User: What surface does this minibinder cover on its target, an oxidoreductase?

Target: MLVQLLACGLATLAGASPPLTARGIITPRNLTLSWEMLPTGSQQQFRGLSAVSDRVAWVSGTGATVLRTVDGGASWESVGPPGLTGDADADAELQFRDVQAFSADRAVILSIGPGAESRVYVTADGGKSWRRTFTNDEPTAFYNCMDFEDNDNDGDGDDDDNSGARGFAVSDPVDGKFRLIETGDGGRSWTVVDPSGMAPALEGEFGFAASGTCISTAAGRWYLATGGVDPGRVLRSADGRRGWEASGSGVGGGGSAGVFSVRFRDAVHGIATGGDFNAANGSARTAAWSEDGGETWTASEMFPGGYRSGVAWAPGLCGGVAVAVGPSGSDVTLDGGRTWRTFDTGSFDSVECLAGRVCWASGSRGRVAKLRLG

Starting binder: MLTKKERKKAFINEFVRIMFKLYLGNGKITKKKVRKVIRLLFPHFGLTPDDFTEEELEEMENFKFRI

Here is the predicted structure of the unmutated complex.
């Protein structure tokens, strides 16, 4: 794949509207993308991923395991909470399928599962201690994903406090509606959102706890990715509390299929990825894009090489660069999700890209990797 | 109001959905975990083990995920 970099404003000044791919920012030196594998020493599956910087990242997953690096992945420290319930067998079966790290010291983790296995824990000391700030008491709730509004990221001590971070975690439907809990204090306390503002779920519809990105926020708006029925849907709300509206996504759905990840880079441009978990190499109907803030969705013209559980925009680049990952490989788009090209066949579940053109990915068998987009 | 037959169908559907979501590529589901899920679901659907045949209970306890 050959991409010529164009300055964002130059094509516009010439009065031309070139294809979005001609405006890509990938340098000629990196014509072939590849993951740099970063050994963790773990065999756990890390569906939770939060990249703070080039040097600081957190992964979380099976076996109640949380790892943190502060040296760019050269070494990893086990920082998961000890003694969660006093029942070591039960704690060993918890899966932290989402993590939001605000710094090397502050993070929020979500365990998934039915009933009281859905929990939220917070640390403010780099995982030396953890406090459980939410325990689900609704028997049919099963929390899948969480996301937080952007923290203050000016690079000083403010990010470590982040005490006002607003966020949501989403459960599968309860009484026919996706259930949300909200925090206004960075995950230290949570309240159940009034379901009157939520759109009805379809019969059999649910969300996927696969990469922690089945809920996401951009430009003040909130999005939910759904499946379990065909087609997969995307729900959106201007404030996360009320006025939730659903749209068909162009991503295929079914009992093990739907939208697994939804991400917007701004108020209008979004990508949804997914497919059928039980058909990891099935590429049909695995991605869609939006240019109207998620009101309507268009299926990709060329799909990723298979089911993709996670997608991330490459922030700080002009135009339409995003990376998608899944158990059967990784793909890049240069045109905002309209066409995809496979560049790796290794297994990952989750991906996150930073403004410094660094992407992190994590997945099964302790796999964590990094790549640089130019 | 749901009939007992309808509640059993909903119970089994919910059980299968939860097993799928727990399994989602992470390996084995232990019988201990399966029993915990079944125990959680009984009161929610207003059911007890007596509402199921021995064959139905055995199929749930021996749940295997084909991936």
């Amino acid at each position: 794949m050959l991409v010529q970099l164009l300055a964002c404003g130059l094509a516009t000044l010439a009065g031309a509207s070139p294809p979005l791919t001609a405006r890509g920012i990938i340098t000629p030196r990196n014509l072939t993308l590849s993951w740099e594998m970063l050994p963790t020493g773990s065999q756990q599956q890390f569906r939770g991923l939060s990249a703070v910087s080039d040097r600081v990242a957190w992964v979380s997953g099976t076996g109640a395991t949380v790892l943190r690096t502060v040296d760019g992945g050269a070494s990893w420290e086990s920082v998961g909470p000890p003694g969660l319930t006093g029942d070591a067998d039960a704690d060993a079966e918890l899966q932290f399928r989402d993590v939001q790290a605000f710094s090397a010291d502050r993070a929020v983790i979500l365990s998934i599962g039915p009933g009281a296995e859905s929990r939220v824990y917070v640390t403010a000391d780099g995982g030396k201690s953890w406090r459980r700030t939410f325990t689900n008491d609704e028997p049919t709730a099963f929390y899948n994903c969480m996301d937080f509004e952007d923290n203050d990221n000016d690079g000083d001590g403010d990010d470590d406090d982040n005490s006002g971070a607003r966020g949501f975690a989403v459960s599968d439907p309860v009484d026919g509606k996706f259930r949300l809990i909200e925090t206004g204090d960075g995950g230290r306390s949570w309240t159940v959102v009034d379901p009157s503002g939520m759109a009805p779920a379809l019969e059999g519809e649910f969300g996927f706890a696969a990469s922690g990105t089945c809920i996401s926020t951009a430009a003040g708006r909130w999005y939910l990715a759904t499946g379990g029925v065909d087609p997969g849907r995307v729900l959106r709300s201007a404030d996360g509390r009320r006025g939730w509206e659903a749209s068909g996504s162009g991503v295929g759905g079914g009992g093990s299929a739907g939208v697994f990840s939804v991400r917007f880079r701004d108020a209008v441009h979004g990508i949804a990825t997914g497919g059928d978990f039980n058909a990891a190499n099935g590429s049909a109907r695995t991605a869609a894009w939006s240019e109207d803030g998620g009101e309507t969705w268009t299926a990709s013209e060329m799909f990723p090489g298979g089911y993709r559980s996670g997608v991330a925009w490459a922030p700080g680049l002009c135009g339409g660069v995003a990376v998608a990952v899944g158990p059967s490989g990784s793909d890049v788009t240069l045109d905002g999700g309209r066409t995809w090209r496979t560049f790796d066949t290794g297994s990952f579940d989750s991906v996150e890209c930073l403004a410094g053109r660094v992407c992190w990915a994590s997945g099964s068998r302790g796999r964590v990797a990094k790549l640089r987009l130019g | 109001m749901l009939t007992k037959k309808e509640r059993k169908k909903a119970f089994i559907n919910e059980f299968v959905r939860i097993m799928f979501k727990l399994y989602l590529g992470n390996g084995k589901i232990t019988k201990k975990k399966v029993r915990k899920v079944i125990r959680l679901l009984f009161p929610h659907f207003g059911l007890t083990p007596d509402d199921f045949t021995e064959e139905e209970l055995e199929e749930m306890e021996n749940f295997k995920f084909r991936i």

Model: It covers a patch made mostly of loops, using mainly its first two helices. The target offers aromatic rings (F142, F206), prolines (P114, P139) and acids (E93, E117, D172). All structures and effects described here are computed, not measured.

User: Does E54K improve or worsen binding?

Model: Neither; it is predicted to be neutral. Binder position 54, in helix 3, makes no lasting target contact with either charge. The starting design remains the template.

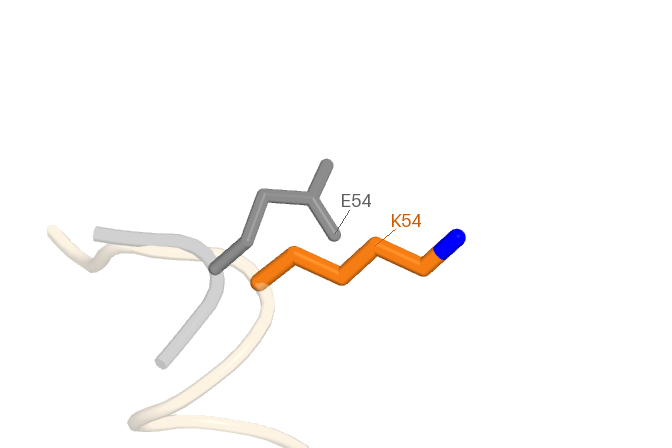
E54K, with no target residue near enough to draw; close-ups show old side chains gray, new ones orange and target residues blue. Only one of the repeated predictions is pictured each time, with dashes for its possible hydrogen bonds; the text goes by what most predictions agree on, which may be fewer bonds.

User: What does L24Q do to binding?

Model: Predicted binding holds steady, so the template stays. In helix 1, L24 rests against target A210 and F277, and its backbone hydrogen-bonds to R47. Glutamine only grazes Q45, suggesting those contacts are dispensable.

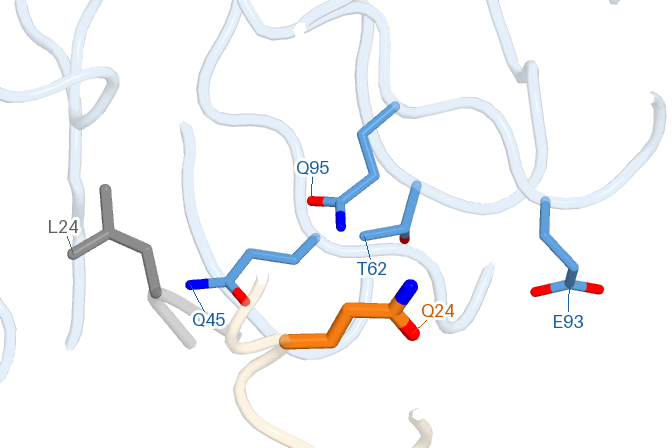
L24Q with target Q45, E93 and Q95, the old binder overlaid on the new pose.

User: How would you characterise the impact of E14F+R17Q+K21R?

Model: The modelled bound state is greatly destabilised, with no reliable placement. In the template's helix 1, E14 brushes target T140, while R17 and K21 both form salt bridges with D172. K21 also lies against F142 and F206 and hydrogen-bonds to N144 and the G207 backbone. Arginine's bulkier tip may not fit there, but three simultaneous changes obscure the cause.

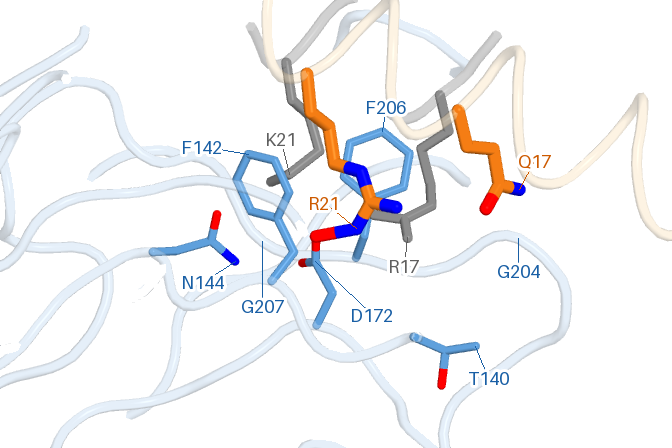
K21R and R17Q with target F142, N144, D172 and F206.

User: Would I regret ordering K33H+K36E+L40Q?

Model: Probably; predicted binding gets worse. In helix 2, H33 replaces lysine's salt bridges to target E93 and E117 with hydrogen bonds. E36 loses a faint touch on A90 and E117, and Q40 gives up leucine's packing against P114 and P139. Reduced charge pairing and nonpolar contact could both contribute.

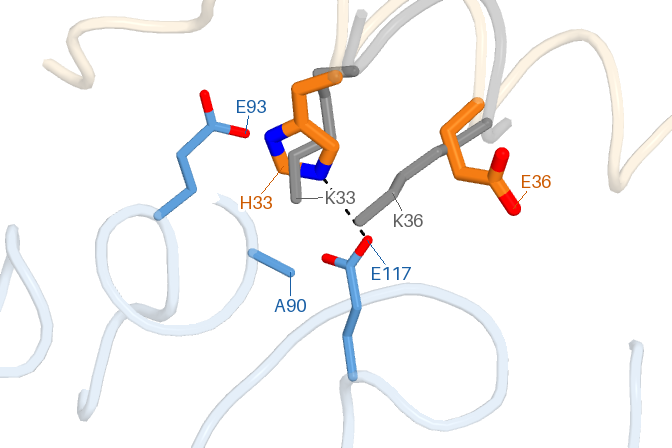
K33H and K36E with target A90, E93 and E117.

User: Does K21L+F65Q help or hurt?

Model: It hurts badly in the prediction, leaving the binding geometry uncertain. Leucine cannot supply K21's salt bridge or side-chain hydrogen bonds. F65, in a binder loop, only skims target N278, so K21L is the likelier cause.

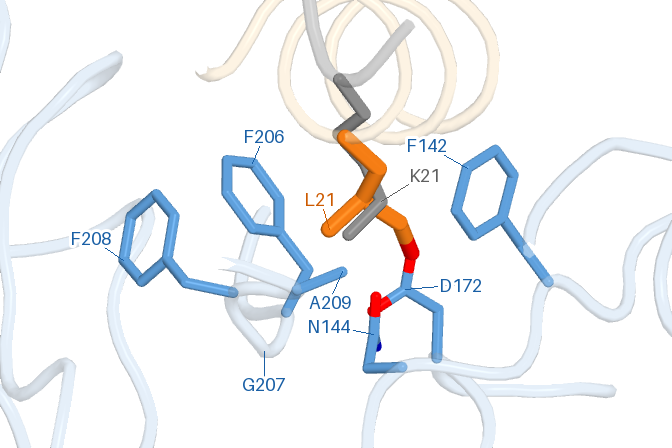
K21L with target F142, N144, D172 and G207.

User: What does K21E+K33F do?

Model: It sharply weakens predicted binding, and no dependable pose emerges. Glutamate would put a negative charge beside target D172, while phenylalanine cannot pair with E93 and E117. Either could be damaging.

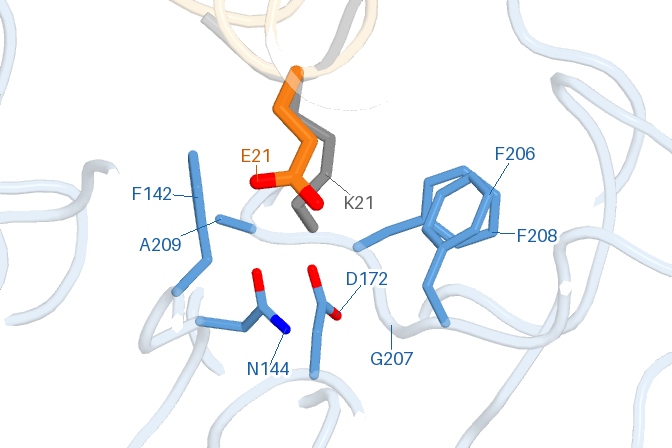
K21E with target N144, D172 and F206, the variant overlaid on the template's pose.

User: How does L40E affect the bound state?

Model: It is predicted to destabilise it. Leucine sits against target P114 and P139, whereas glutamate finds no stable partner, and binder K33 loses its bridge to E93. This single change suggests the proline rings prefer a nonpolar neighbour.

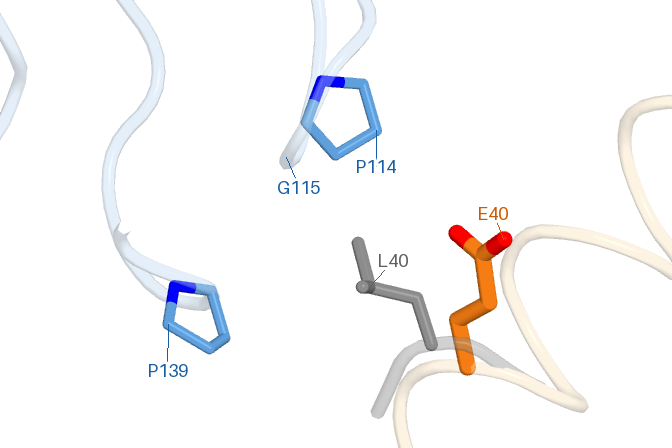
L40E with target P114, G115 and P139.

User: Is K21L+L24M an order I'd regret?

Model: Probably; expected binding is far worse, and the binder cannot be placed with confidence. Position 24 tolerated glutamine, so suspicion falls again on losing K21's polar contacts, though methionine is not tested alone.

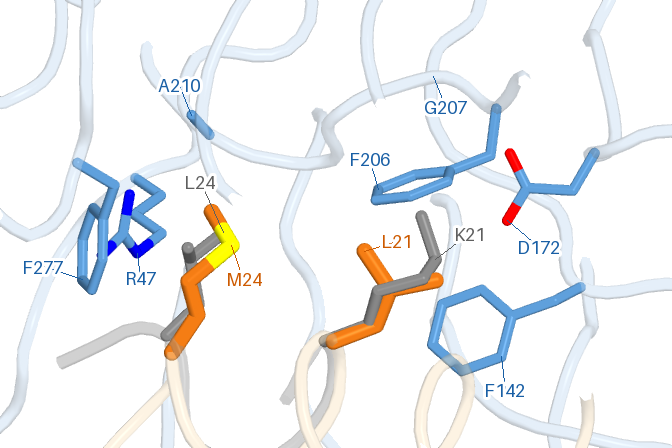
K21L and L24M with target D172, F206, A210 and F277.

User: Is binding better or worse with R17Q+L40I?

Model: Worse, as modelled. Q17 keeps target F206 but loses the D172 salt bridge, and I40 keeps P114 but loses P139. Binder K21 also drops its hydrogen bonds to N144 and G207, so the damage may spread beyond the two changes.

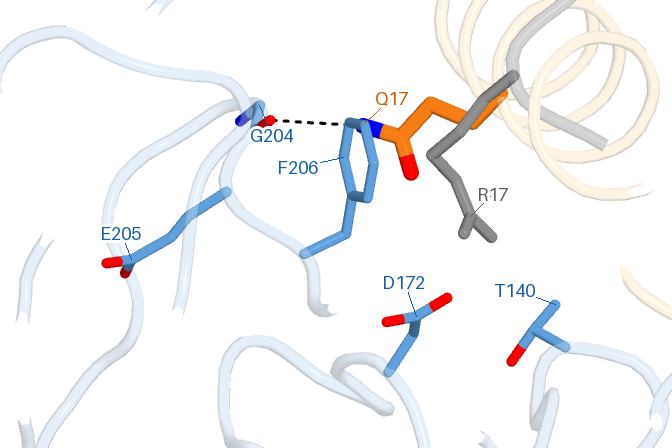
R17Q with target T140, D172 and F206.

User: What does E14D do to binding?

Model: It strengthens predicted binding, and this candidate becomes the template. Both acids only brush target T140 from helix 1, so the contacts do not explain the gain.

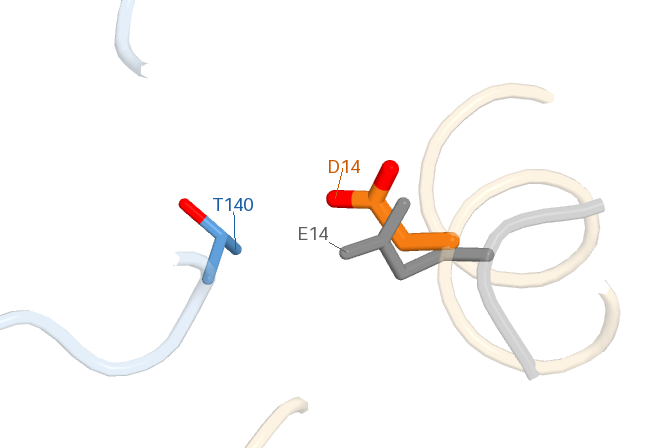
E14D with target T140.

User: What impact does K21P have on the bound state?

Model: The computed bound state is severely destabilised, with no trustworthy pose. Proline removes the charged group that reaches target D172, N144 and G207, and may also distort helix 1. Every candidate replacing K21 fares far worse, but only this one changes it alone.

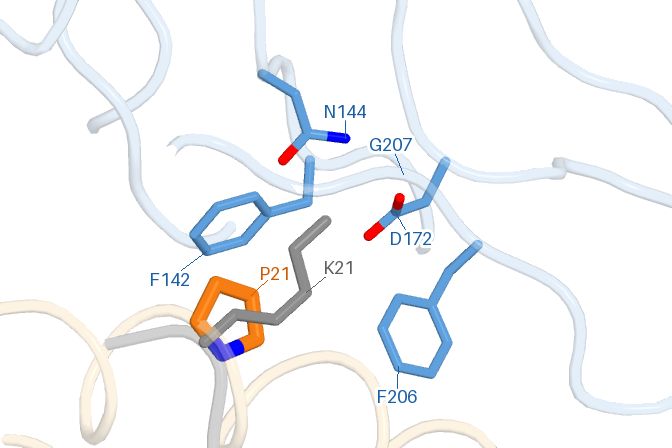
K21P with target F142, N144, D172 and G207.

User: Would I regret ordering L22I+G25E?

Model: No, predicted binding improves, making this the new template. In helix 1, G25 only skirted the target. E25 forms a salt bridge and backbone hydrogen bond with R97, lies against I112, F142 and A209, and hydrogen-bonds to the A209 backbone. I22 keeps P114 but gives up F142 and R97.

The binder shifts: F20 gains target G255, L24 gains F206 and S256, and R17 leaves D172 and F206. Filling the space beside R97 plausibly helps, though neither change is isolated.

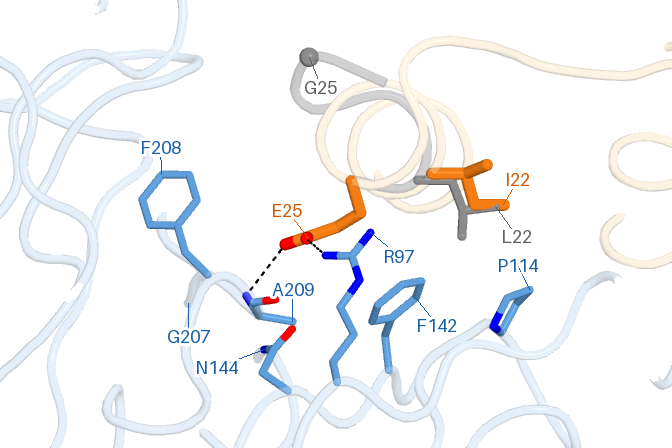
G25E and L22I with target R97, P114, F142 and A209, the old binder overlaid on the new pose.

User: Does N13K+H44K+F45Y improve or worsen binding?

Model: It improves predicted binding and becomes the template. In helix 1, K13 pairs with target E203, where asparagine had no lasting contact. In helix 2, H44 rested on P139; K44 keeps that, adds salt bridges to E138 and D175, and hydrogen-bonds to T140. Position 45 stays clear of the target. The lysines seem to suit these acidic loops, but the changes share the credit.

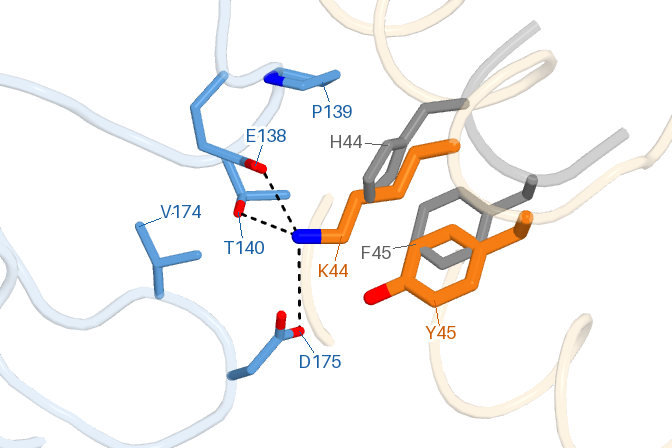
H44K and F45Y with target E138, P139, T140 and D175.

User: What does R17V+K44V do?

Model: It greatly weakens predicted binding, so the template stays. V17 loses arginine's hydrogen bond to the target's T140 backbone. V44 retains only P139, forfeiting both salt bridges, and binder I18 also leaves T140. Short, uncharged valines probably cannot replace these polar links.

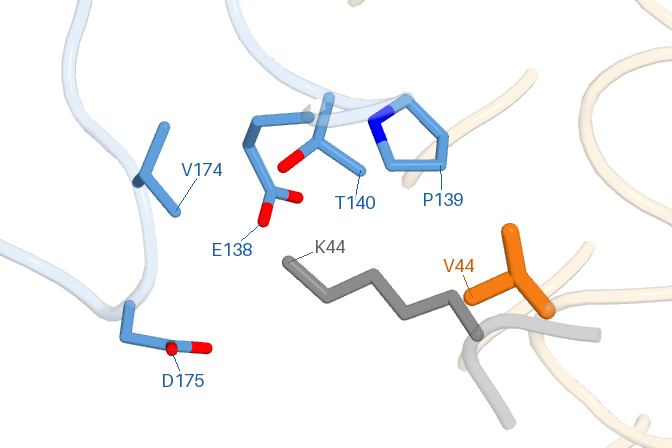
K44V with target E138, P139, T140 and D175.

User: Which design is best overall, and what does this target want?

Model: The best carries N13K+E14D+L22I+G25E+H44K+F45Y. It is predicted to bind far better than the start, with a confidently modelled interface.

Final binder: MLTKKERKKAFIKDFVRIMFKIYLENGKITKKKVRKVIRLLFPKYGLTPDDFTEEELEEMENFKFRI

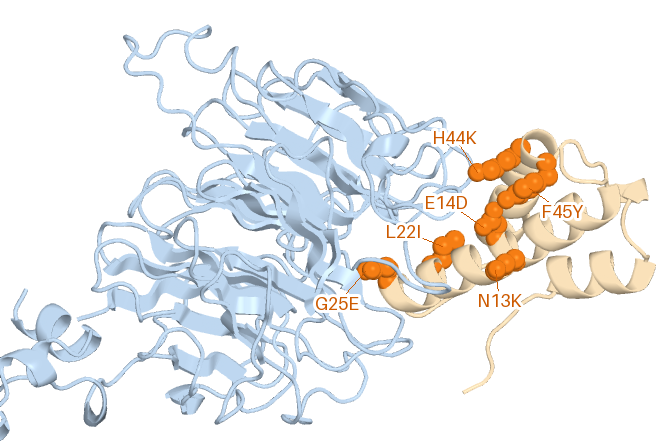
The final complex, with the target pale blue, the binder pale orange and changed side chains as orange spheres.

The predictions favor lysine at binder position 21, reaching past target F142 to D172, N144 and G207, with glutamate at 25 facing R97. Around these, they favor lysines at 13, 33, 36 and 44 opposite the target's acids, and arginine at 17, although evidence for these positions comes from combined changes. Aspartate is preferred to glutamate at 14, for unclear reasons.

Nonpolar contact comes from binder F20 against target F206, and I22, V37 and L40 against P114. Positions 24 and 54 each tolerated a substitution in the starting design. The predictions argue against replacing K21, putting an acid at 40, or stripping positive charges that face the acidic loops.